The starting design is a 116-residue nanobody set against a helical stretch of a bacterial HicB-like antitoxin domain-containing protein. Its complementarity-determining region (CDR) loops and one face of its framework share the interface. All structures here are generated by a model, and every effect on binding is predicted from them rather than measured.

Target sequence: MENSSKKLYNYTVLLEKEQDGGYHAFCPVLKGCHSQGDTFEEAVENITEAIELYLESLMADHQPIPKEDLIVKPLTIIV

Starting nanobody: QVQLQESGGGLVQAGGSLRLSCAASGNIESIQSVGWYRQAPGKEREFVAGIGRRATLTADSVKGRFTISRDNAKNTVYLQMNSLKPEDTAVYYCAAYDEEDGSYYWGQGTQVTVSS

Predicted complex (target, then binder):
């Protein structure tokens, strides 16, 4: 059992490879929550902290924490 | 306990710049992040920008104009505010999140007034 009052939140992030190298990462259900990194692992670490900051800001201002009801479905299109 | 002291507020003409400081003291070892918030008269307080160990987050309304940074040697977080508009007029507060006890600690605020 964990200590204190910490809670777990689950969010989906998307990463986009950049033309100059590196990755742009964002969390679709948290508007404006973006980050970047030089490697995949760095980008994931950075977006993780950006999400933490986002949720902290909502909690500090007593705003509701968005629930994720996102569905990600890859499609194959033949033209 | 954590104490935060804001400074750097004042009166500035539209288009001008100010740099706010948030100096932290006390039991600061477990502070995970520091954020800036603002409250204009008659409005709800809103998030402006935040900084953790590796990342920053800036509200869309000030993106491109405000930049948050930190000097760990001084235990101080800065908010550089450029291209100020009358709409930026507010009391600016810094807040620190302590990961050990889950508490937010707030400063007393500093007034920023942007005249046209």

Numbering runs sequentially along each chain, not by an antibody scheme. The nanobody's CDR2 covers one end of the site: Arg54 forms salt bridges with target Glu42 and Glu45, the backbone of Arg53, Arg54 and Ala55 hydrogen-bonds to target Glu49, and Leu57 rests against target Leu53 and Tyr54. In the middle, Gln32 and Ser33 of CDR1 and Tyr97 and Tyr104 of CDR3 converge on target Glu56, while the backbone of CDR3's Glu99 reaches target Lys6. At the other end, framework residues Tyr37, Arg45, Phe47 and Trp106 together cover target Ser57, Ala60 and Asp61.

Each round tests a mutation on the best design so far, called the template, which changes only when a variant outperforms it.

Round 1 tests R54K in CDR2, and predicted affinity stays level with the template. Lysine keeps the salt bridge to target Glu45 and the backbone hydrogen bond to Glu49, but gives up arginine's links to Glu42 and Asn46. Those extra links appear dispensable, at least while a positive charge remains beside Glu45. The template keeps Arg54.

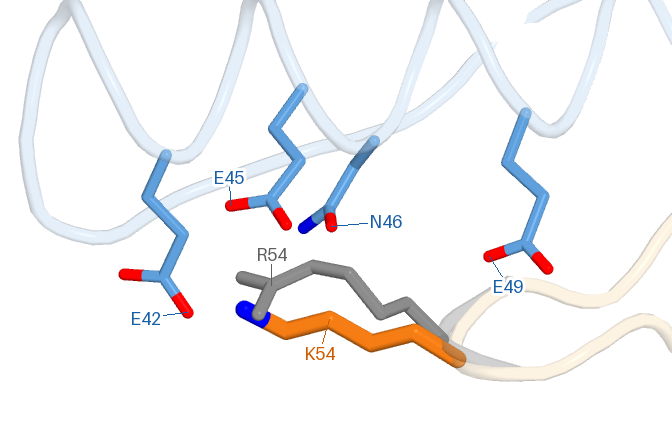
R54K near target Glu42, Glu45, Asn46 and Glu49, with the old side chain in gray, the new one in orange and target residues in blue. Dashes in these pictures mark polar contacts in a single prediction; a bond that most other predictions lack is treated as absent in the text.

In round 2, the R53Y variant is predicted to perform on par with the template. This CDR2 residue holds target Glu49 through its backbone, and tyrosine makes the same hydrogen bond. A main-chain contact can survive a drastic change of side chain, which probably explains why losing the charge costs so little. Arg53 stays.

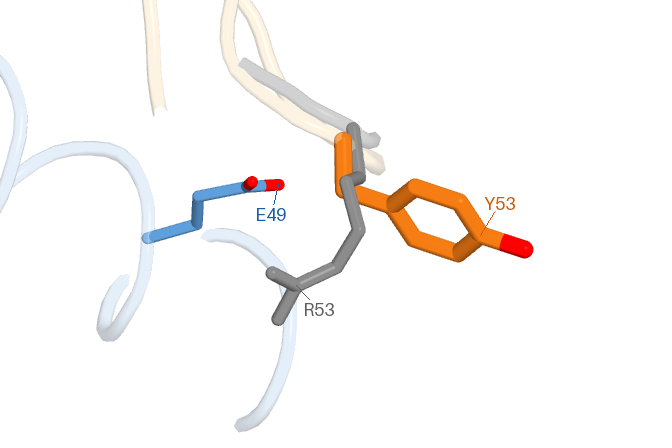
R53Y beside target Glu49.

Round 3 brings G50N, with about the same modelled tightness of binding. Glycine at this CDR2 position only grazes target Leu53, whereas asparagine lies against it and hydrogen-bonds to its backbone. Meanwhile, the nanobody's Gln32 loses its hydrogen bond to target Glu56. The gain and the loss may cancel, and the mutation is not kept.

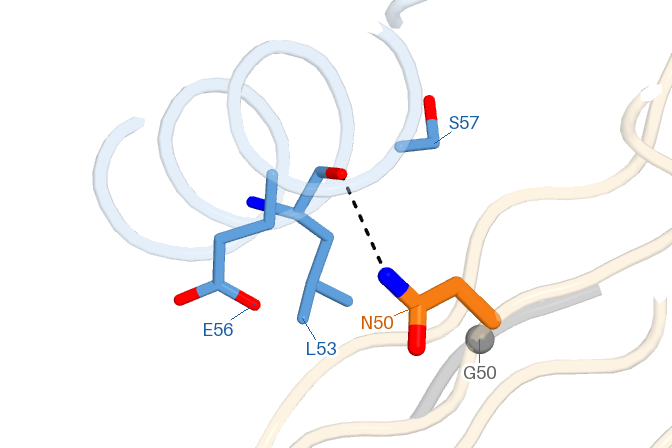
G50N with target Leu53, Glu56 and Ser57.

I51V, in round 4, leaves the nanobody neither more nor less potent as a binder in the prediction. Isoleucine and valine are both branched and hydrophobic, and each makes only glancing contact with target Leu53. Trimming a carbon from this CDR2 residue seems to change little that the target encounters, so the template is unchanged.

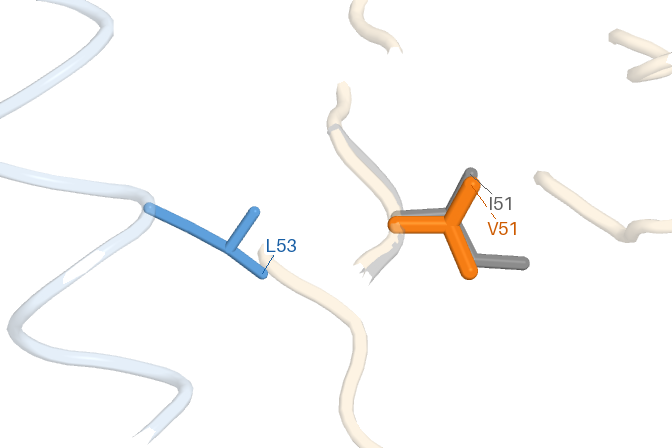
I51V near target Leu53.

With Q32R in round 5, predicted affinity rises. Glutamine in CDR1 offered neutral hydrogen bonds to target Glu52 and Glu56; arginine lies along Glu52 and forms a salt bridge with Glu56. The nanobody's Arg54 also settles against target Glu45. A long, positively charged side chain is a natural partner for this acidic patch, and that match is the likely source of the gain. Q32R joins the template.

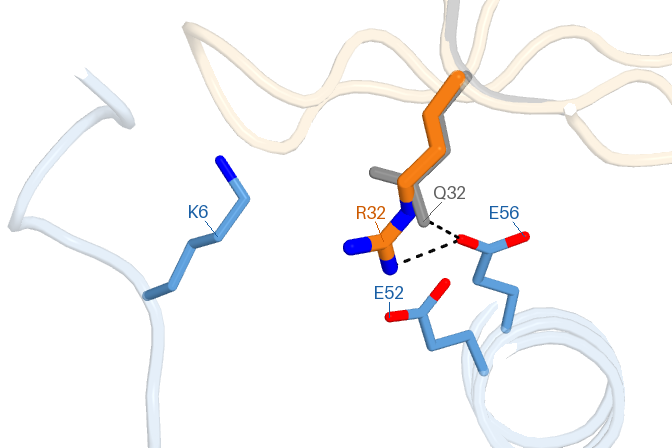
Q32R among target Lys6, Glu52 and Glu56.

Round 6 tries Y97F in CDR3, which performs about as well as the template in the model. Phenylalanine leans on target Glu56 just as tyrosine does, although the nanobody's Arg32 loses its close contact with target Glu52. The ring, rather than its hydroxyl, seems to be the useful part. Tyr97 is retained.

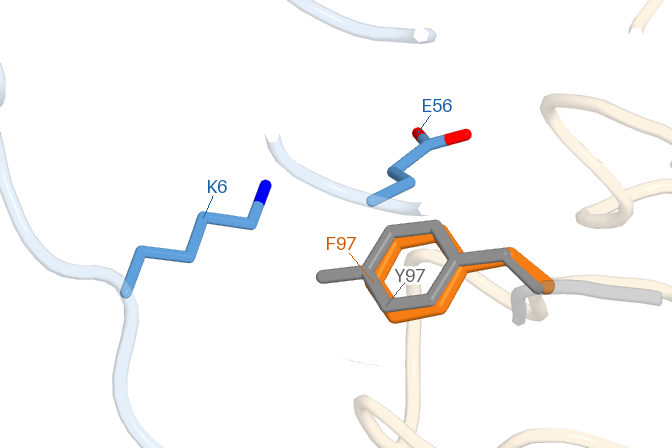
Y97F with target Lys6 and Glu56.

In round 7, the sequence containing S33Y is predicted to bind far more loosely. Serine in CDR1 hydrogen-bonds to target Glu56, and with tyrosine the model cannot place the nanobody reliably, so there are no new contacts to interpret. Plausibly, tyrosine's hydroxyl sits too far out to replace serine's, on a ring too bulky for the space. Ser33 stays.

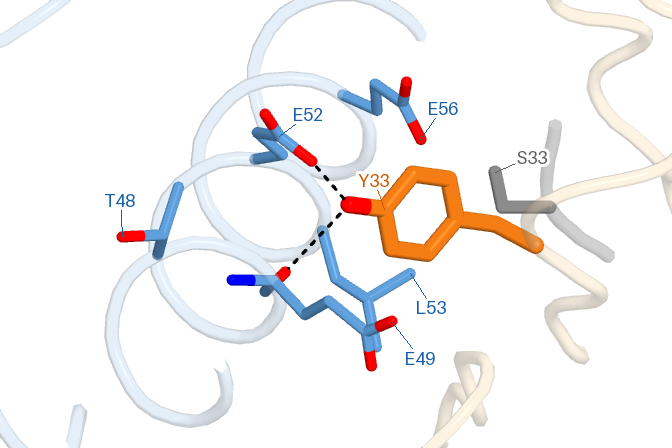
S33Y with target Glu49, Glu52, Leu53 and Glu56.

G50F, in round 8, makes the nanobody a less potent binder in the prediction. Glycine's faint contact with target Leu53 gives way to a complex whose arrangement is uncertain. Since asparagine was tolerated here, the position evidently has some room, but perhaps not enough for a rigid aromatic ring. The mutation is dropped.

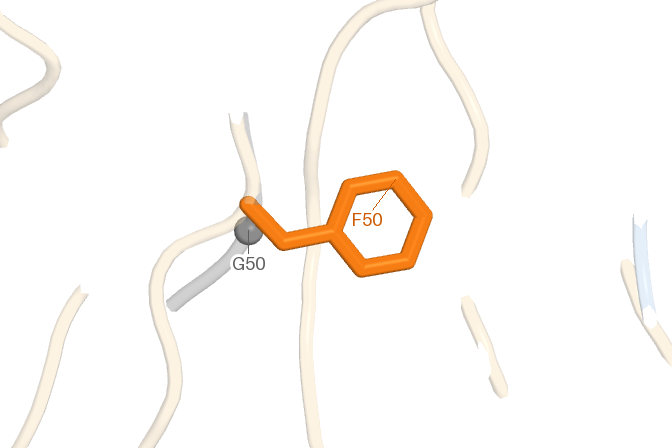
G50F, with no target residue close enough to be drawn.

For Y97H in round 9, computed affinity falls. Histidine still lies against target Glu56 and even adds a hydrogen bond to it, so the contacts alone do not explain the loss. Given that phenylalanine matched tyrosine, this position may prefer a larger, less polar ring. An added hydrogen bond need not help, because polar groups must give up water to form it. The template keeps Tyr97.

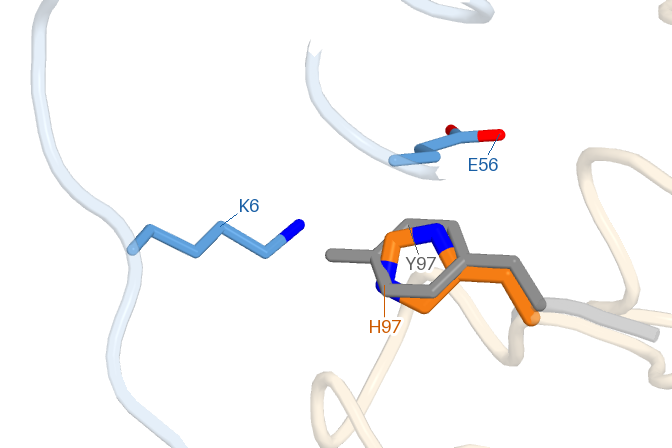
Y97H with target Lys6 and Glu56.

In round 10, the R32T variant is expected to perform worse than the template. Arginine's contact with target Glu52 and its salt bridge to Glu56 both disappear, and threonine finds no lasting partner. Short and uncharged, it presumably cannot reach the glutamates, which supports the idea that length and positive charge both matter here. Arg32 remains.

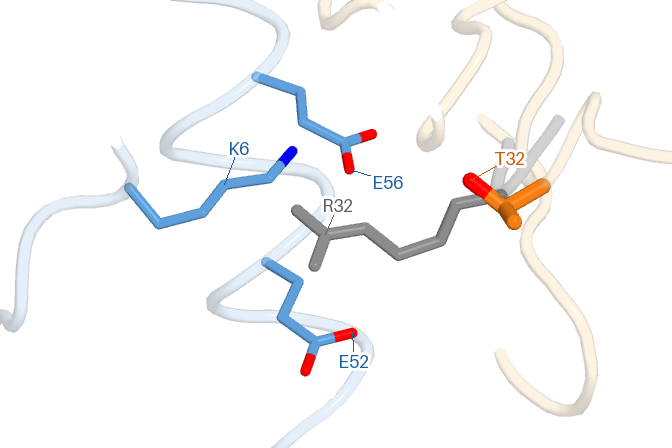
R32T among target Lys6, Glu52 and Glu56.

Round 11 introduces Y97D, and modelled binding becomes much looser. The aromatic ring that lay against target Glu56 is gone, and no dependable binding arrangement emerges. Aspartate would put a negative charge beside that glutamate, so repulsion may compound the loss of the ring. This fits the series at position 97, where phenylalanine is tolerated and the more polar histidine already costs something. Tyr97 again stays.

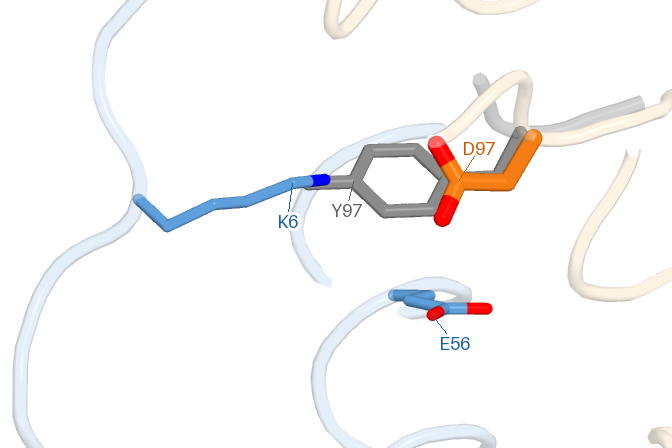
Y97D with target Lys6 and Glu56.

V34F, in round 12, makes the nanobody more potent in predicted binding. Neither valine nor phenylalanine at this CDR1 position keeps up any contact with the target. The change appears nearby, where the nanobody's Arg32 gains a salt bridge to target Glu52. The larger side chain may brace the loop so that the arginine is better placed, though that is an inference. V34F is carried forward alongside Q32R.

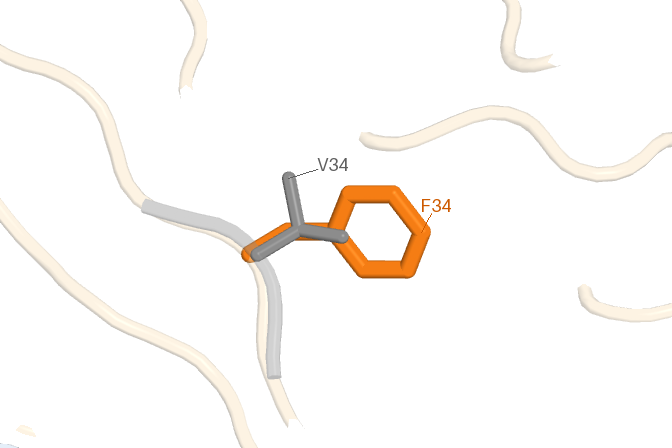
V34F, with no target residue near enough to show.

With S33G in round 13, predicted affinity drops sharply. Glycine removes the hydroxyl that hydrogen-bonds to target Glu56, and the model no longer settles on a trustworthy complex. Glycine may also make the loop more flexible. With both a larger and a smaller residue faring so badly, serine's short polar side chain looks closely fitted to this spot, and it is kept.

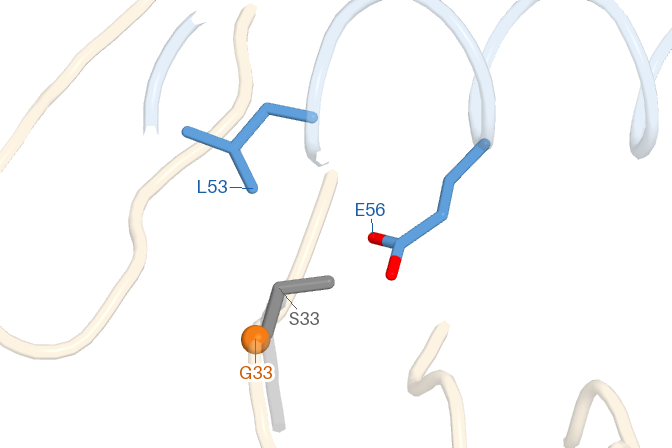
S33G near target Leu53 and Glu56.

In round 14, the Y104H variant is predicted to outperform the template. Like tyrosine, histidine at this CDR3 position hydrogen-bonds to the backbone of target Glu56 and rests against Glu56 and Ala60. The contacts therefore do not account for the gain, although the smaller ring might fit more comfortably. The same exchange was unfavorable at position 97, a reminder that a substitution depends on its surroundings. Y104H enters the template.

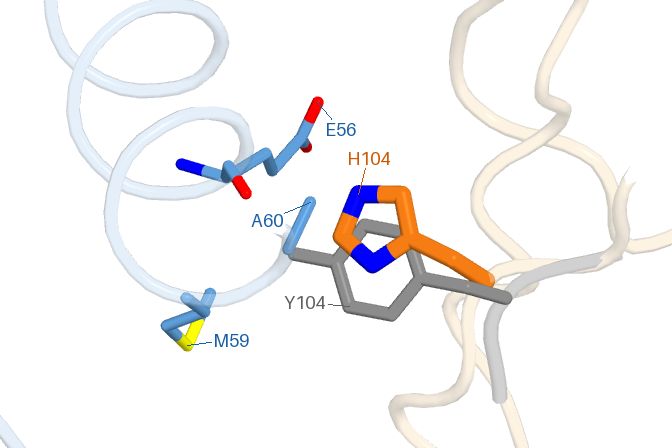
Y104H with target Glu56, Met59 and Ala60.

In round 15, the sequence containing E100V binds with essentially unchanged tightness in the model. Removing a negative charge might seem useful against an acidic target, but neither glutamate nor valine at this CDR3 position engages it consistently. The charge is probably too far from the interface to matter much, and Glu100 is left in place.

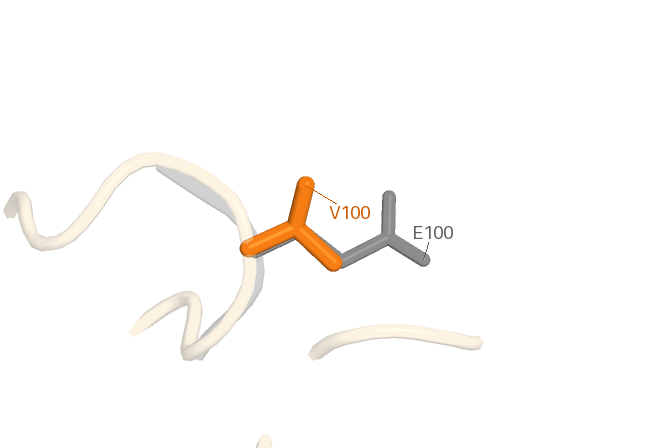
E100V, with no target residue within drawing range.

A55N, in round 16, lowers the nanobody's predicted binding potency. Alanine in CDR2 nestles against target Asn46 and Glu49. Asparagine preserves the backbone hydrogen bond to Glu49 and adds hydrogen bonds to target Ser35, Glu49 and the backbone of Asn46. However, alanine's snug contacts are lost, and framework Tyr37 comes away from target Ser57. The larger polar group may nudge the whole nanobody out of its best fit. Ala55 stays.

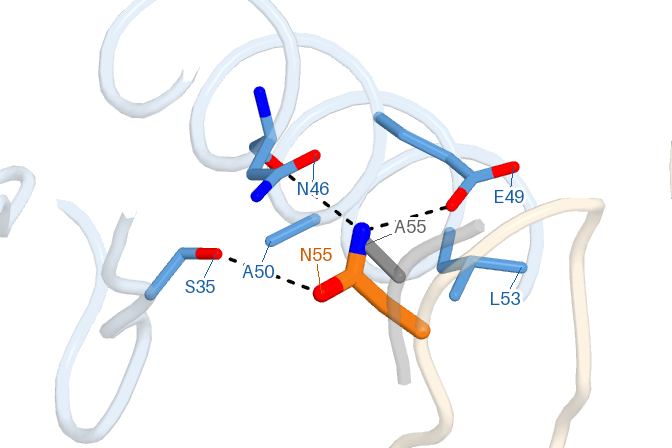
A55N among target Ser35, Asn46, Glu49, Ala50 and Leu53.

For D101L in round 17, computed affinity stays level. Neither aspartate nor leucine at this CDR3 position has a stable partner on the target. The nanobody's His104 loses its hydrogen bond to the backbone of target Glu56, apparently at little cost. As at position 100, trading an acid for a hydrophobic residue brings no evident benefit, and the template is unchanged.

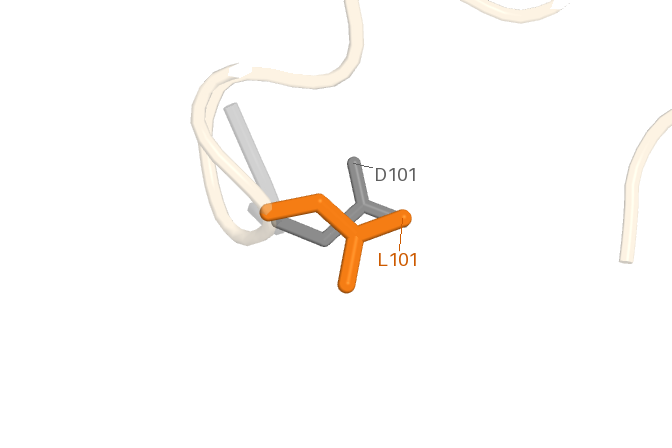
D101L, with no target residue close enough to appear.

In round 18, the G52Y variant is predicted to perform far worse than the template. Glycine in CDR2 just brushes target Glu49 and Leu53, while tyrosine presses against both and against Glu52. Its neighbors rearrange: Arg53 trades its backbone hydrogen bond to target Glu49 for side-chain contact and a salt bridge, Ala55 shifts from target Asn46 toward Ala50, and Arg32 loses its salt bridge to target Glu52. The ring probably wedges the loop away from its close backbone fit, at a cost the new contacts cannot repay. Gly52 is retained.

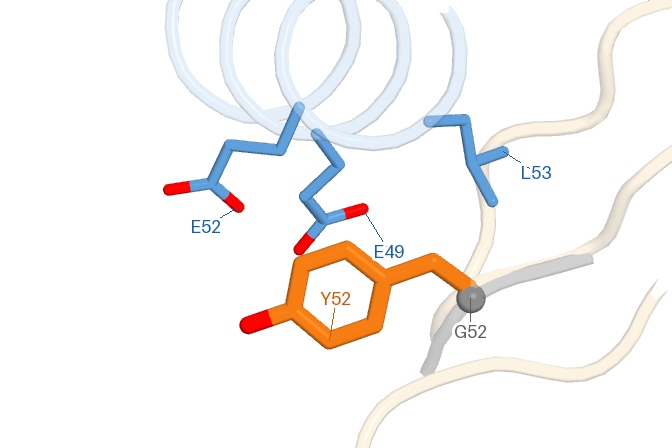
G52Y with target Glu49, Glu52 and Leu53.

Round 19 tests S30G, and the predicted tightness of binding is about the same. Neither serine nor glycine at this CDR1 position makes a persistent target contact. The same exchange was very costly at position 33, presumably because that serine has a partner on the target and this one does not. The template keeps Ser30.

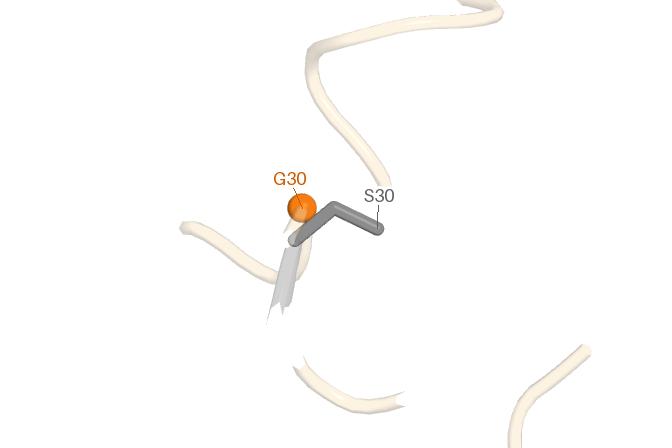
S30G, with no target residue lying close enough to draw.

The best design overall is Q32R/V34F/Y104H. It is predicted to bind far better than the starting nanobody, though confidence in its modelled interface is only moderate.

Final nanobody: QVQLQESGGGLVQAGGSLRLSCAASGNIESIRSFGWYRQAPGKEREFVAGIGRRATLTADSVKGRFTISRDNAKNTVYLQMNSLKPEDTAVYYCAAYDEEDGSHYWGQGTQVTVSS

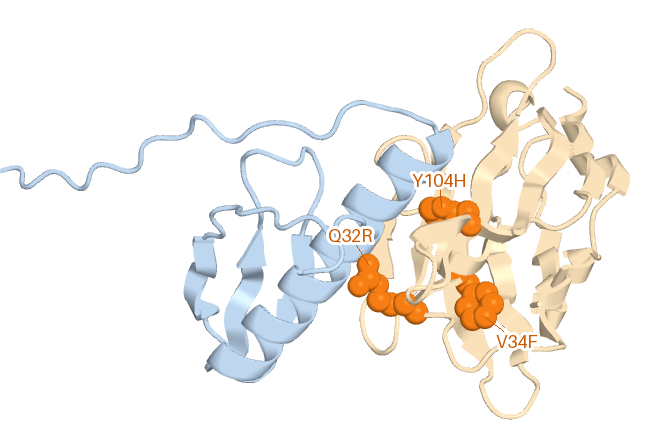
The whole final complex, with the target in pale blue, the nanobody in pale orange and the side chains changed by Q32R/V34F/Y104H as orange spheres.

The predictions favor a binder organized around the target's Glu52 and Glu56. Nanobody position 32 does best with a long, positive side chain that bridges both, position 33 with a small serine that hydrogen-bonds to Glu56, and position 97 with a tyrosine or phenylalanine ring against it. Histidine is preferred to tyrosine at 104, beside target Glu56 and Ala60, and phenylalanine to valine at 34, where it seems to act indirectly.

In CDR2, the predictions favor a close backbone approach to target Glu49, with glycine at 52 and alanine at 55. Either arginine or lysine at 54 serves target Glu45. The nanobody's Leu57 and its framework residues Tyr37, Arg45, Phe47 and Trp106 complete the modelled interface, supplying hydrophobic surface and a salt bridge to target Asp61, but they were never varied, so their preferences are untested. Positions 30, 51, 53, 100 and 101 tolerate the substitutions tried.

The changes to avoid, by these predictions, are bulky rings at 33, 50 or 52, glycine at 33, a short neutral residue at 32, asparagine at 55, and histidine or especially aspartate at 97. Extra contacts alone are a poor guide: this target appears to favor positive charge placed directly at its glutamates, and small residues wherever the loops approach it most closely.